# Shaping a minibinder against a DUF306 domain-containing protein

The starting design was a 73-residue minibinder, a series of β-strands followed by a helix, with no reliably predicted position on its target, a DUF306 domain-containing protein from Oxalobacteraceae. All structures and binding changes described here were computed rather than measured.

Target sequence: MAGARWRARLLGACLGLAAAPAVLAQSLPFAGRWLLDDPAQAQGGYTVLDIKDGRMRWSGPDKSAPACVQEFAPKIEKPGTVYRDGRGTRFVAGAKGSLPTYLLTLRSSSCGRVDEDVRISYPLVYDTRHIEVIEYVNGRPVSSRRFHRKQ

Starting design: MSVYRAKKKYGDLELDFEARKEDDGKLRVKAKAKKNGRELELDLDVPPPPNPTKEQLEDLAEYAAGEIQLELA

Modelled complex:
Amino acid sequence: MAGARWRARLLGACLGLAAAPAVLAQSLPFAGRWLLDDPAQAQGGYTVLDIKDGRMRWSGPDKSAPACVQEFAPKIEKPGTVYRDGRGTRFVAGAKGSLPTYLLTLRSSSCGRVDEDVRISYPLVYDTRHIEVIEYVNGRPVSSRRFHRKQ
Amino acid sequence: MSVYRAKKKYGDLELDFEARKEDDGKLRVKAKAKKNGRELELDLDVPPPPNPTKEQLEDLAEYAAGEIQLELA
């Protein structure tokens, strides 16, 4: 069952023909610039995560850790899906009163390590300014880090 | 009564977001979206906490826009 249930209802109104619309500045719900809450949890020196247009860009304050990019295909995780975070804690996607969980399937990575999937969850009730980012390698969770939205 | 209303445009998506305080004291959030002559209406089925700040409501509206765009992709 859906936790934060968006029920789309097509109400239908037809409006002319305006040709091929433009450029899609498509926004993902978790798009934006995110700062790592606890710098001691930085991996490879990465403390900043920029998410835009199907890409995650990792960066940090030190030039010894050059910025890198991962491309992904996002989807809303089916409500009721059980998953574990990097500490082994069990969660249920779309639990009642929570925002959805998102599964990002990586298509490419210049970050030197290949993660198969990344999950993004919202750890605080109806708070869109904090996310948990959970990284998986070969189906196993290898990290969980909390970020807050810059600005 | 409405405590927050915003209209936003994201390319060809038009979003009308409203948060209303109901007589029972609960906050109800509704987003209406229009894209290419199609209209969608989205409800949250669990009310948010009753006293959000304006910034929290603005954040939630941006979230709703992103969610709708992902849903329609």

## Design 1: D43E/L44V/P48F

When the binder carried D43E/L44V/P48F, its predicted affinity for the target fell. The substitutions lengthened an acid and shortened a hydrophobic side chain in the fourth strand, and replaced a loop proline with an aromatic residue. Neither version docked convincingly, so contacts could not explain the decline. The starting design remained the current lead.

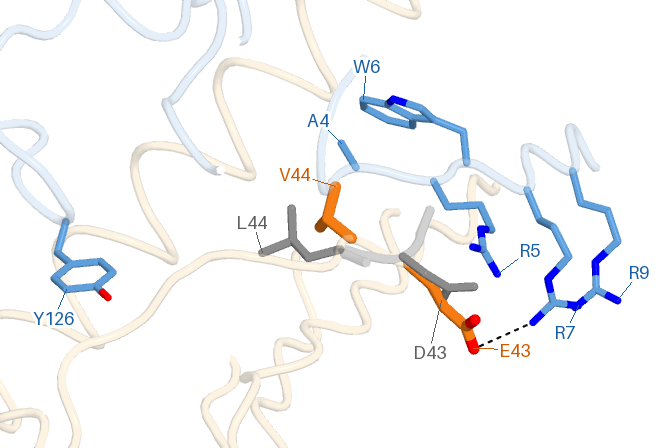
D43E and L44V near target Arg5, Trp6, Arg7 and Tyr126, with old side chains gray, new ones orange and target residues blue. In every panel, a dashed line is a polar contact in that particular model; only those that persist from model to model count as bonds in the text.

## Design 2: V46L

Predicted binding, given V46L, rose. The binder now took a defined position, with its Leu46, in the fourth strand, resting against target Tyr126. Leucine reaches one carbon farther than valine, which may have let it meet the aromatic ring and help seat the binder. This design became the current lead.

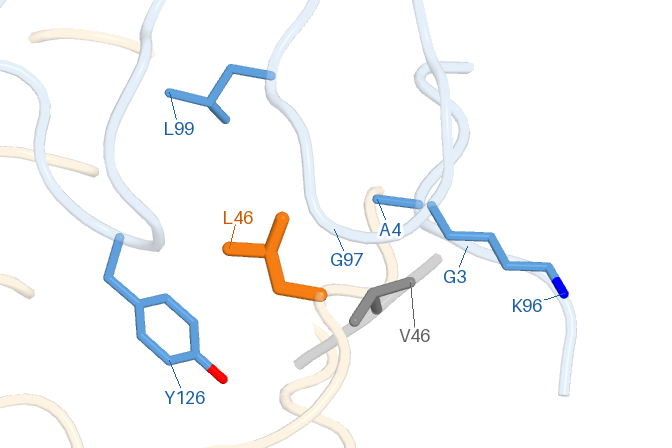
V46L with target Lys96, Gly97, Leu99 and Tyr126.

## Design 3: E41Y/L60I/L70V

The strand and helix substitutions E41Y/L60I/L70V greatly weakened modelled binding. Binder Glu41 had formed a backbone hydrogen bond and a salt bridge with target Arg9. On the binder's helix, Leu60 had only grazed the target, whereas Leu70 had nestled among target Leu28, Pro29, Pro74, Ile76 and Tyr102. Docking became uncertain. Either the lost charge or valine's shorter reach could have contributed, but their effects were not separated.

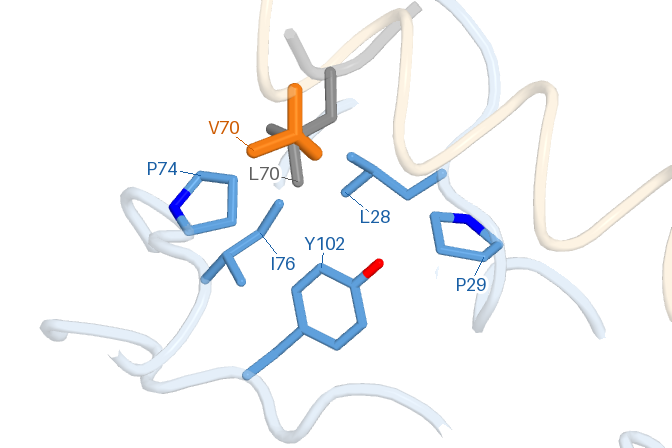
L70V with target Leu28, Pro29, Pro74, Ile76 and Tyr102.

## Design 4: Y63K

With Y63K in the binder's helix, expected affinity fell sharply. Tyr63 had lain against target Trp6, Pro29, Leu99, Tyr122 and Thr128 and hydrogen-bonded to Tyr102. The lysine variant found no dependable placement, probably because a flexible, charged chain was a poor replacement for a broad ring in this largely nonpolar pocket.

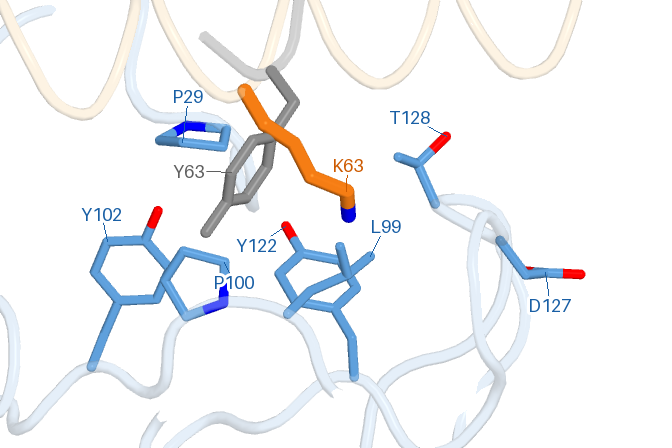
Y63K with target Pro29, Leu99, Tyr102, Tyr122 and Thr128.

## Design 5: L40F/L42I

Computed binding dropped with L40F/L42I, both in the fourth strand. Binder Leu40 had brushed target Ala8, Arg9 and Leu11, while binder Leu42 had leaned on target Trp6. Both positions stayed hydrophobic, so altered bulk or branching may have been responsible, although the new complex was too uncertain to show how.

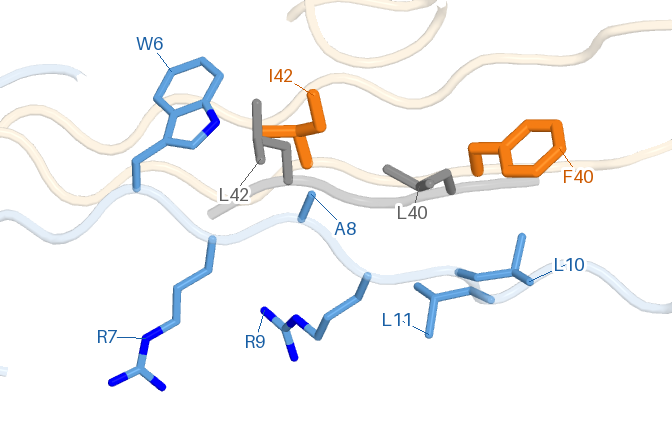
L40F and L42I with the target segment from Trp6 to Leu11.

## Design 6: D59A/Y63L/G66S

The helix substitutions D59A/Y63L/G66S severely weakened predicted binding and left no clear docking arrangement. Alanine could not keep the salt bridge from binder Asp59 to target Arg129, and leucine lacked the ring that had occupied the pocket at target Leu99 and Tyr122. Serine added a side chain where binder Gly66 had skimmed target Ser27, Leu28 and Pro29. Any of these might have mattered.

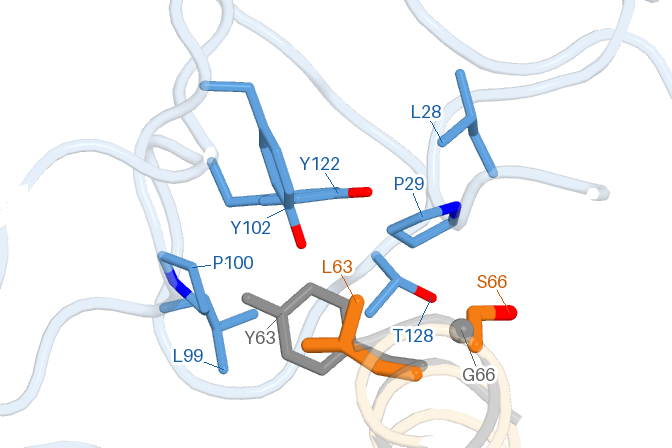
Y63L and G66S with target Leu28, Pro29, Leu99, Tyr102 and Tyr122.

## Design 7: L27V/D59E

When the binder carried L27V/D59E, its modelled affinity fell steeply. Binder Leu27, in the third strand, had contacted target Tyr126, and binder Asp59 had paired with target Arg129. Both substitutions preserved chemical class, yet the binder lost its defined position, suggesting that side-chain length mattered at one or both sites.

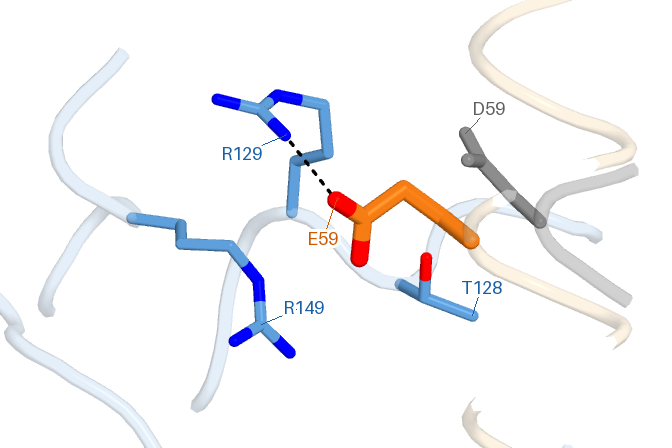
D59E with target Thr128, Arg129 and Arg149.

## Design 8: L42A/D59G

Predicted binding, given L42A/D59G, dropped. Alanine trimmed the strand side chain that had met target Trp6. Glycine removed the charge facing target Arg129 and may also have loosened the helix. No trustworthy complex emerged to distinguish these possibilities.

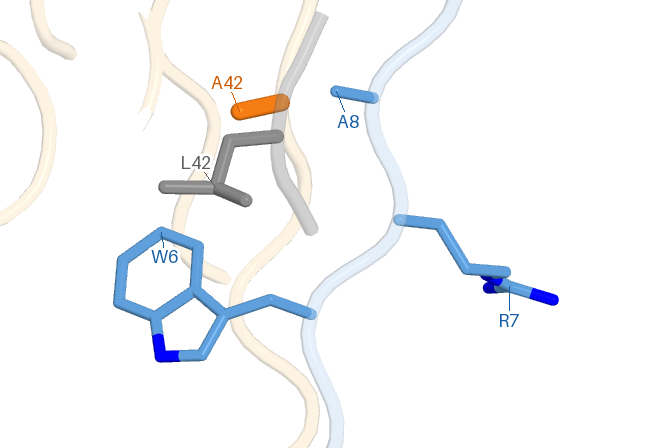
L42A with target Trp6, Arg7 and Ala8.

## Design 9: E39R

The charge reversal E39R, in the fourth strand, left computed binding about as it was. Glutamate and arginine each lay against target Leu11 and shared a backbone hydrogen bond with it. Such contacts need no particular charge, which probably explained the tolerance. Elsewhere, binder Leu70 lost touch with target Ile76. The current lead still carried V46L alone.

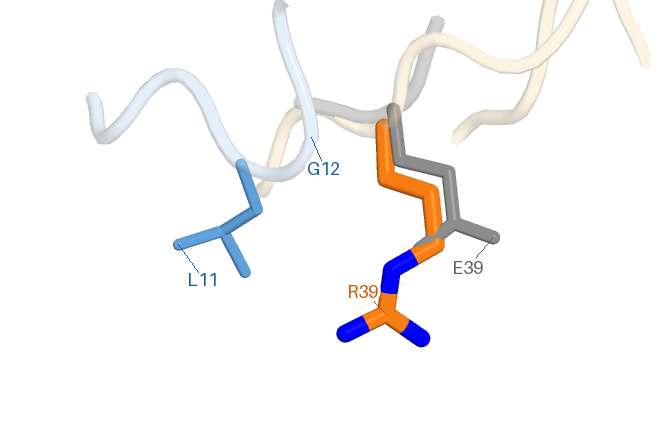
E39R with target Leu11 and Gly12.

## Design 10: D59T/L72G/A73V

With D59T/L72G/A73V in the binder, expected affinity fell a long way, and the placement became unreliable. Binder Leu72 and Ala73, at the C-terminus, had made no persistent target contact. Loss of the salt bridge from binder Asp59 to target Arg129 was therefore a plausible cause, though all the incoming residues were also poorer helix formers than leucine or alanine.

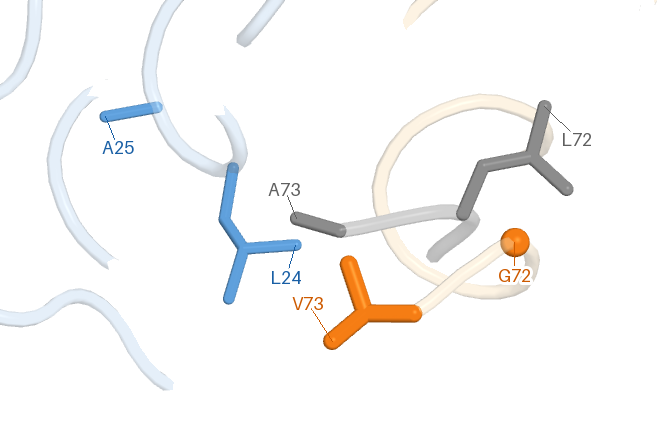
L72G and A73V with target Leu24 and Ala25.

## Design 11: D59P

Modelled binding dropped with D59P, and the binder no longer settled in a clear position. This single substitution showed that position 59 mattered in its own right. Proline both removed the charge paired with target Arg129 and was likely to disturb the helix, so the mechanism stayed open.

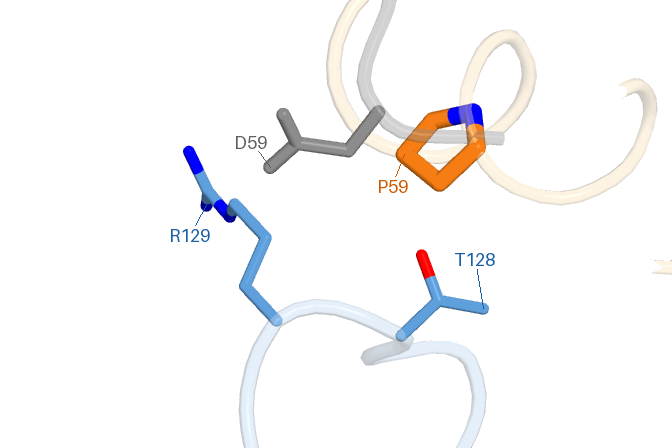
D59P with target Thr128 and Arg129.

## Design 12: Y63F

Removing a hydroxyl group from the binder, through Y63F, strengthened predicted binding. Phe63 kept the contacts with target Pro29, Leu99, Tyr122 and Thr128, gained Pro100, and packed against Tyr102 instead of hydrogen-bonding to it. Its contact with target Trp6 disappeared, as did a backbone hydrogen bond between binder Asp43 and target Arg7. The pocket apparently preferred a wholly nonpolar ring, consistent with the earlier lysine result. Y63F joined V46L in the current lead.

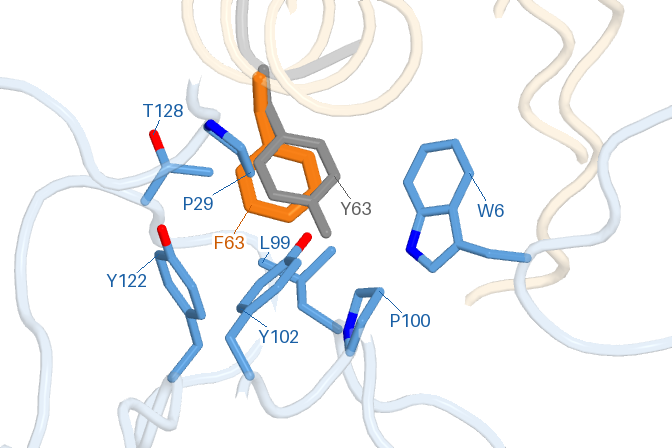
Y63F with target Pro29, Leu99, Pro100, Tyr102 and Tyr122.

## Design 13: E67H/Q69D

When the binder's helix carried E67H/Q69D, computed affinity rose sharply. Like the glutamate before it, binder His67 touched target Ile76 and hydrogen-bonded to Tyr102, but it packed against Pro100 in place of Tyr102. Binder Gln69 had rested on target Ser27, whereas Asp69 only skimmed Leu24, Gln26 and Ser27.

A mostly neutral ring may have suited the nonpolar surroundings of position 67 better than a carboxylate, although neither substitution was tested alone. Both entered the current lead.

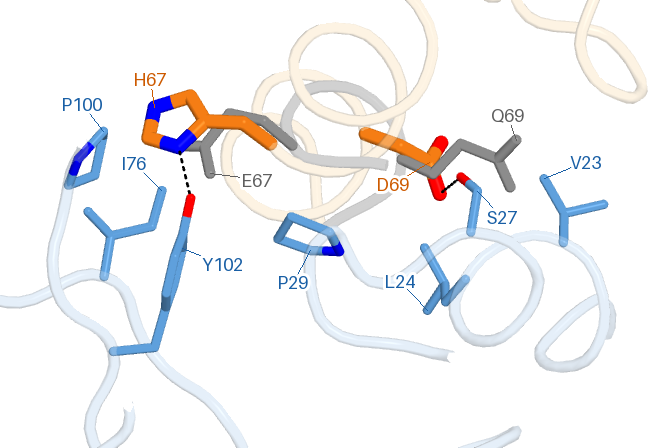
E67H and Q69D with target Leu24, Ser27, Ile76, Pro100 and Tyr102.

## Design 14: P47E/D69N

Predicted binding, given P47E/D69N, stayed roughly level. In the binder's loop, Pro47 had lain against target Gly97 and Val125, its backbone hydrogen-bonded to Tyr126. The binder now shifted, and its Glu47 and Asp45 formed backbone hydrogen bonds with target Gly97. Binder Asn69 bonded to the backbone of target Gln26, and binder Leu44 reached target Pro100.

However, binder Leu27 left target Tyr126, and binder Lys26 approached the similarly charged target Lys96. Gains and losses seemed to cancel, and the substitutions were not kept.

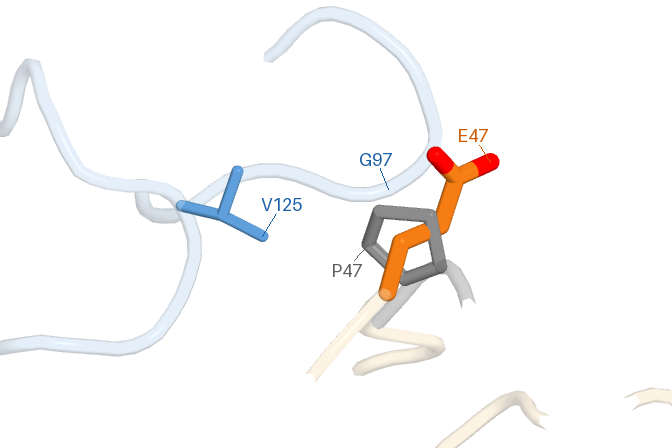
P47E with target Gly97 and Val125, the old binder laid onto the new pose.

## Design 15: P50G/Q56R/D69S

The loop and helix substitutions P50G/Q56R/D69S strengthened modelled binding. Binder Gln56 had scarcely reached the target, but Arg56 lay along target Asp127 and Arg129 and formed a salt bridge with Asp127. Binder Gly50 retained little of proline's contact with target Tyr126, and binder Ser69 only brushed target Ser27. The new bridge may have outweighed repulsion from Arg129, though its contribution was not isolated. This design became the current lead.

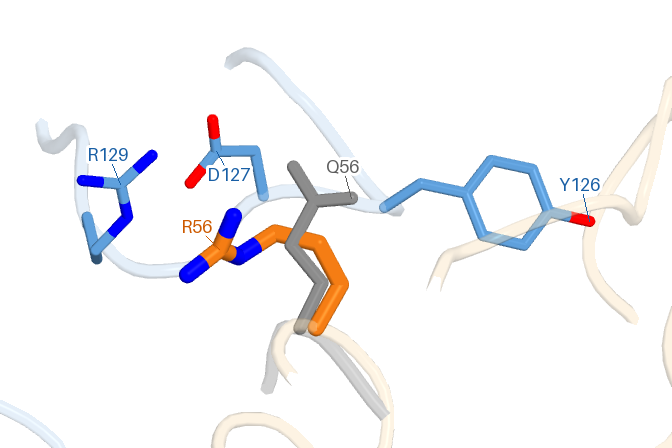
Q56R with target Tyr126, Asp127 and Arg129.

## Design 16: D12E/G66A/E71Q

With D12E/G66A/E71Q in the binder, predicted affinity fell steeply. Loop position 12 made no lasting target contact in either form, and helix position 71 touched target Ile76 in both. Binder Ala66 pressed on target Leu28 and Pro29, which glycine had merely grazed. The binder shifted, its His67 gaining packing against target Tyr102 while its Arg56 lost the bridge to target Asp127. The added methyl group may have displaced the helix, but the other substitutions could not be ruled out. None was retained.

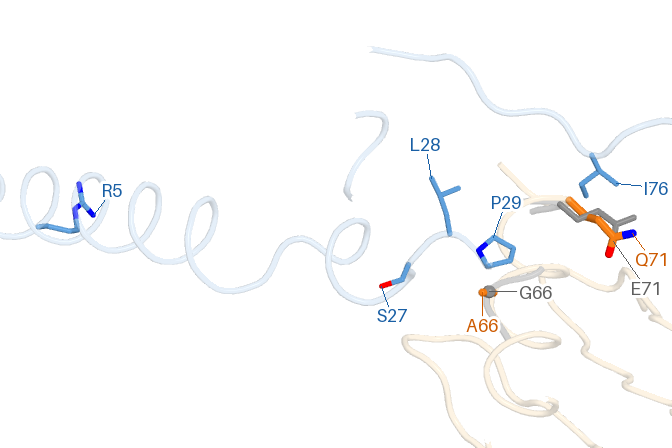
G66A and E71Q with target Ser27, Leu28, Pro29 and Ile76.

## The final design and what the target favors

Design 15 was the best overall. It carried V46L/P50G/Q56R/Y63F/E67H/Q69S relative to the start, had a well-defined modelled interface, and was predicted to bind far better.

Final sequence: MSVYRAKKKYGDLELDFEARKEDDGKLRVKAKAKKNGRELELDLDLPPPGNPTKERLEDLAEFAAGHISLELA

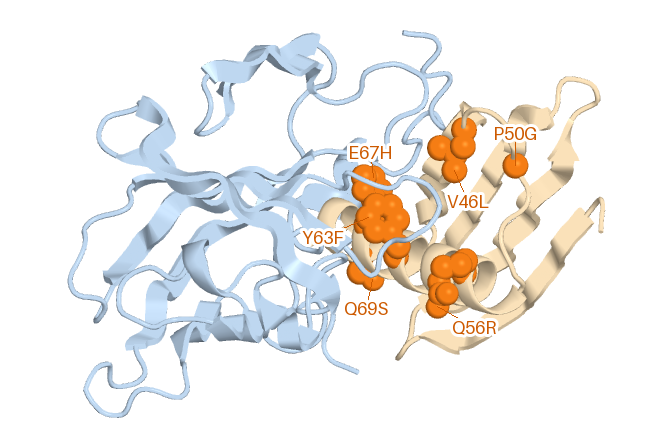
The whole final complex, with the target pale blue, the binder pale orange and side chains that differ from the start as orange spheres.

The predictions favored a helix with a largely nonpolar face against the target surface around Pro29, Ile76, Pro100 and Tyr102. On the binder, that meant a nonpolar aromatic ring at 63, a hydrogen-bonding histidine at 67 and leucine at 70, with Glu71 alongside. Nearby, binder Leu27, Leu46, Pro47 and Pro52 gathered around target Tyr126. Complementary charges completed the interface, binder Arg56 pairing with target Asp127 and binder Asp59 with target Arg129. Leu46 and Phe63 had the clearest support, since each was introduced alone.

The predictions disfavored lysine at binder position 63 and proline at 59, and every other design that replaced Asp59 also lost ground. With less certainty, because these changes came in combination, they argued against shortening Leu27 or Leu70 and against adding a side chain at Gly66.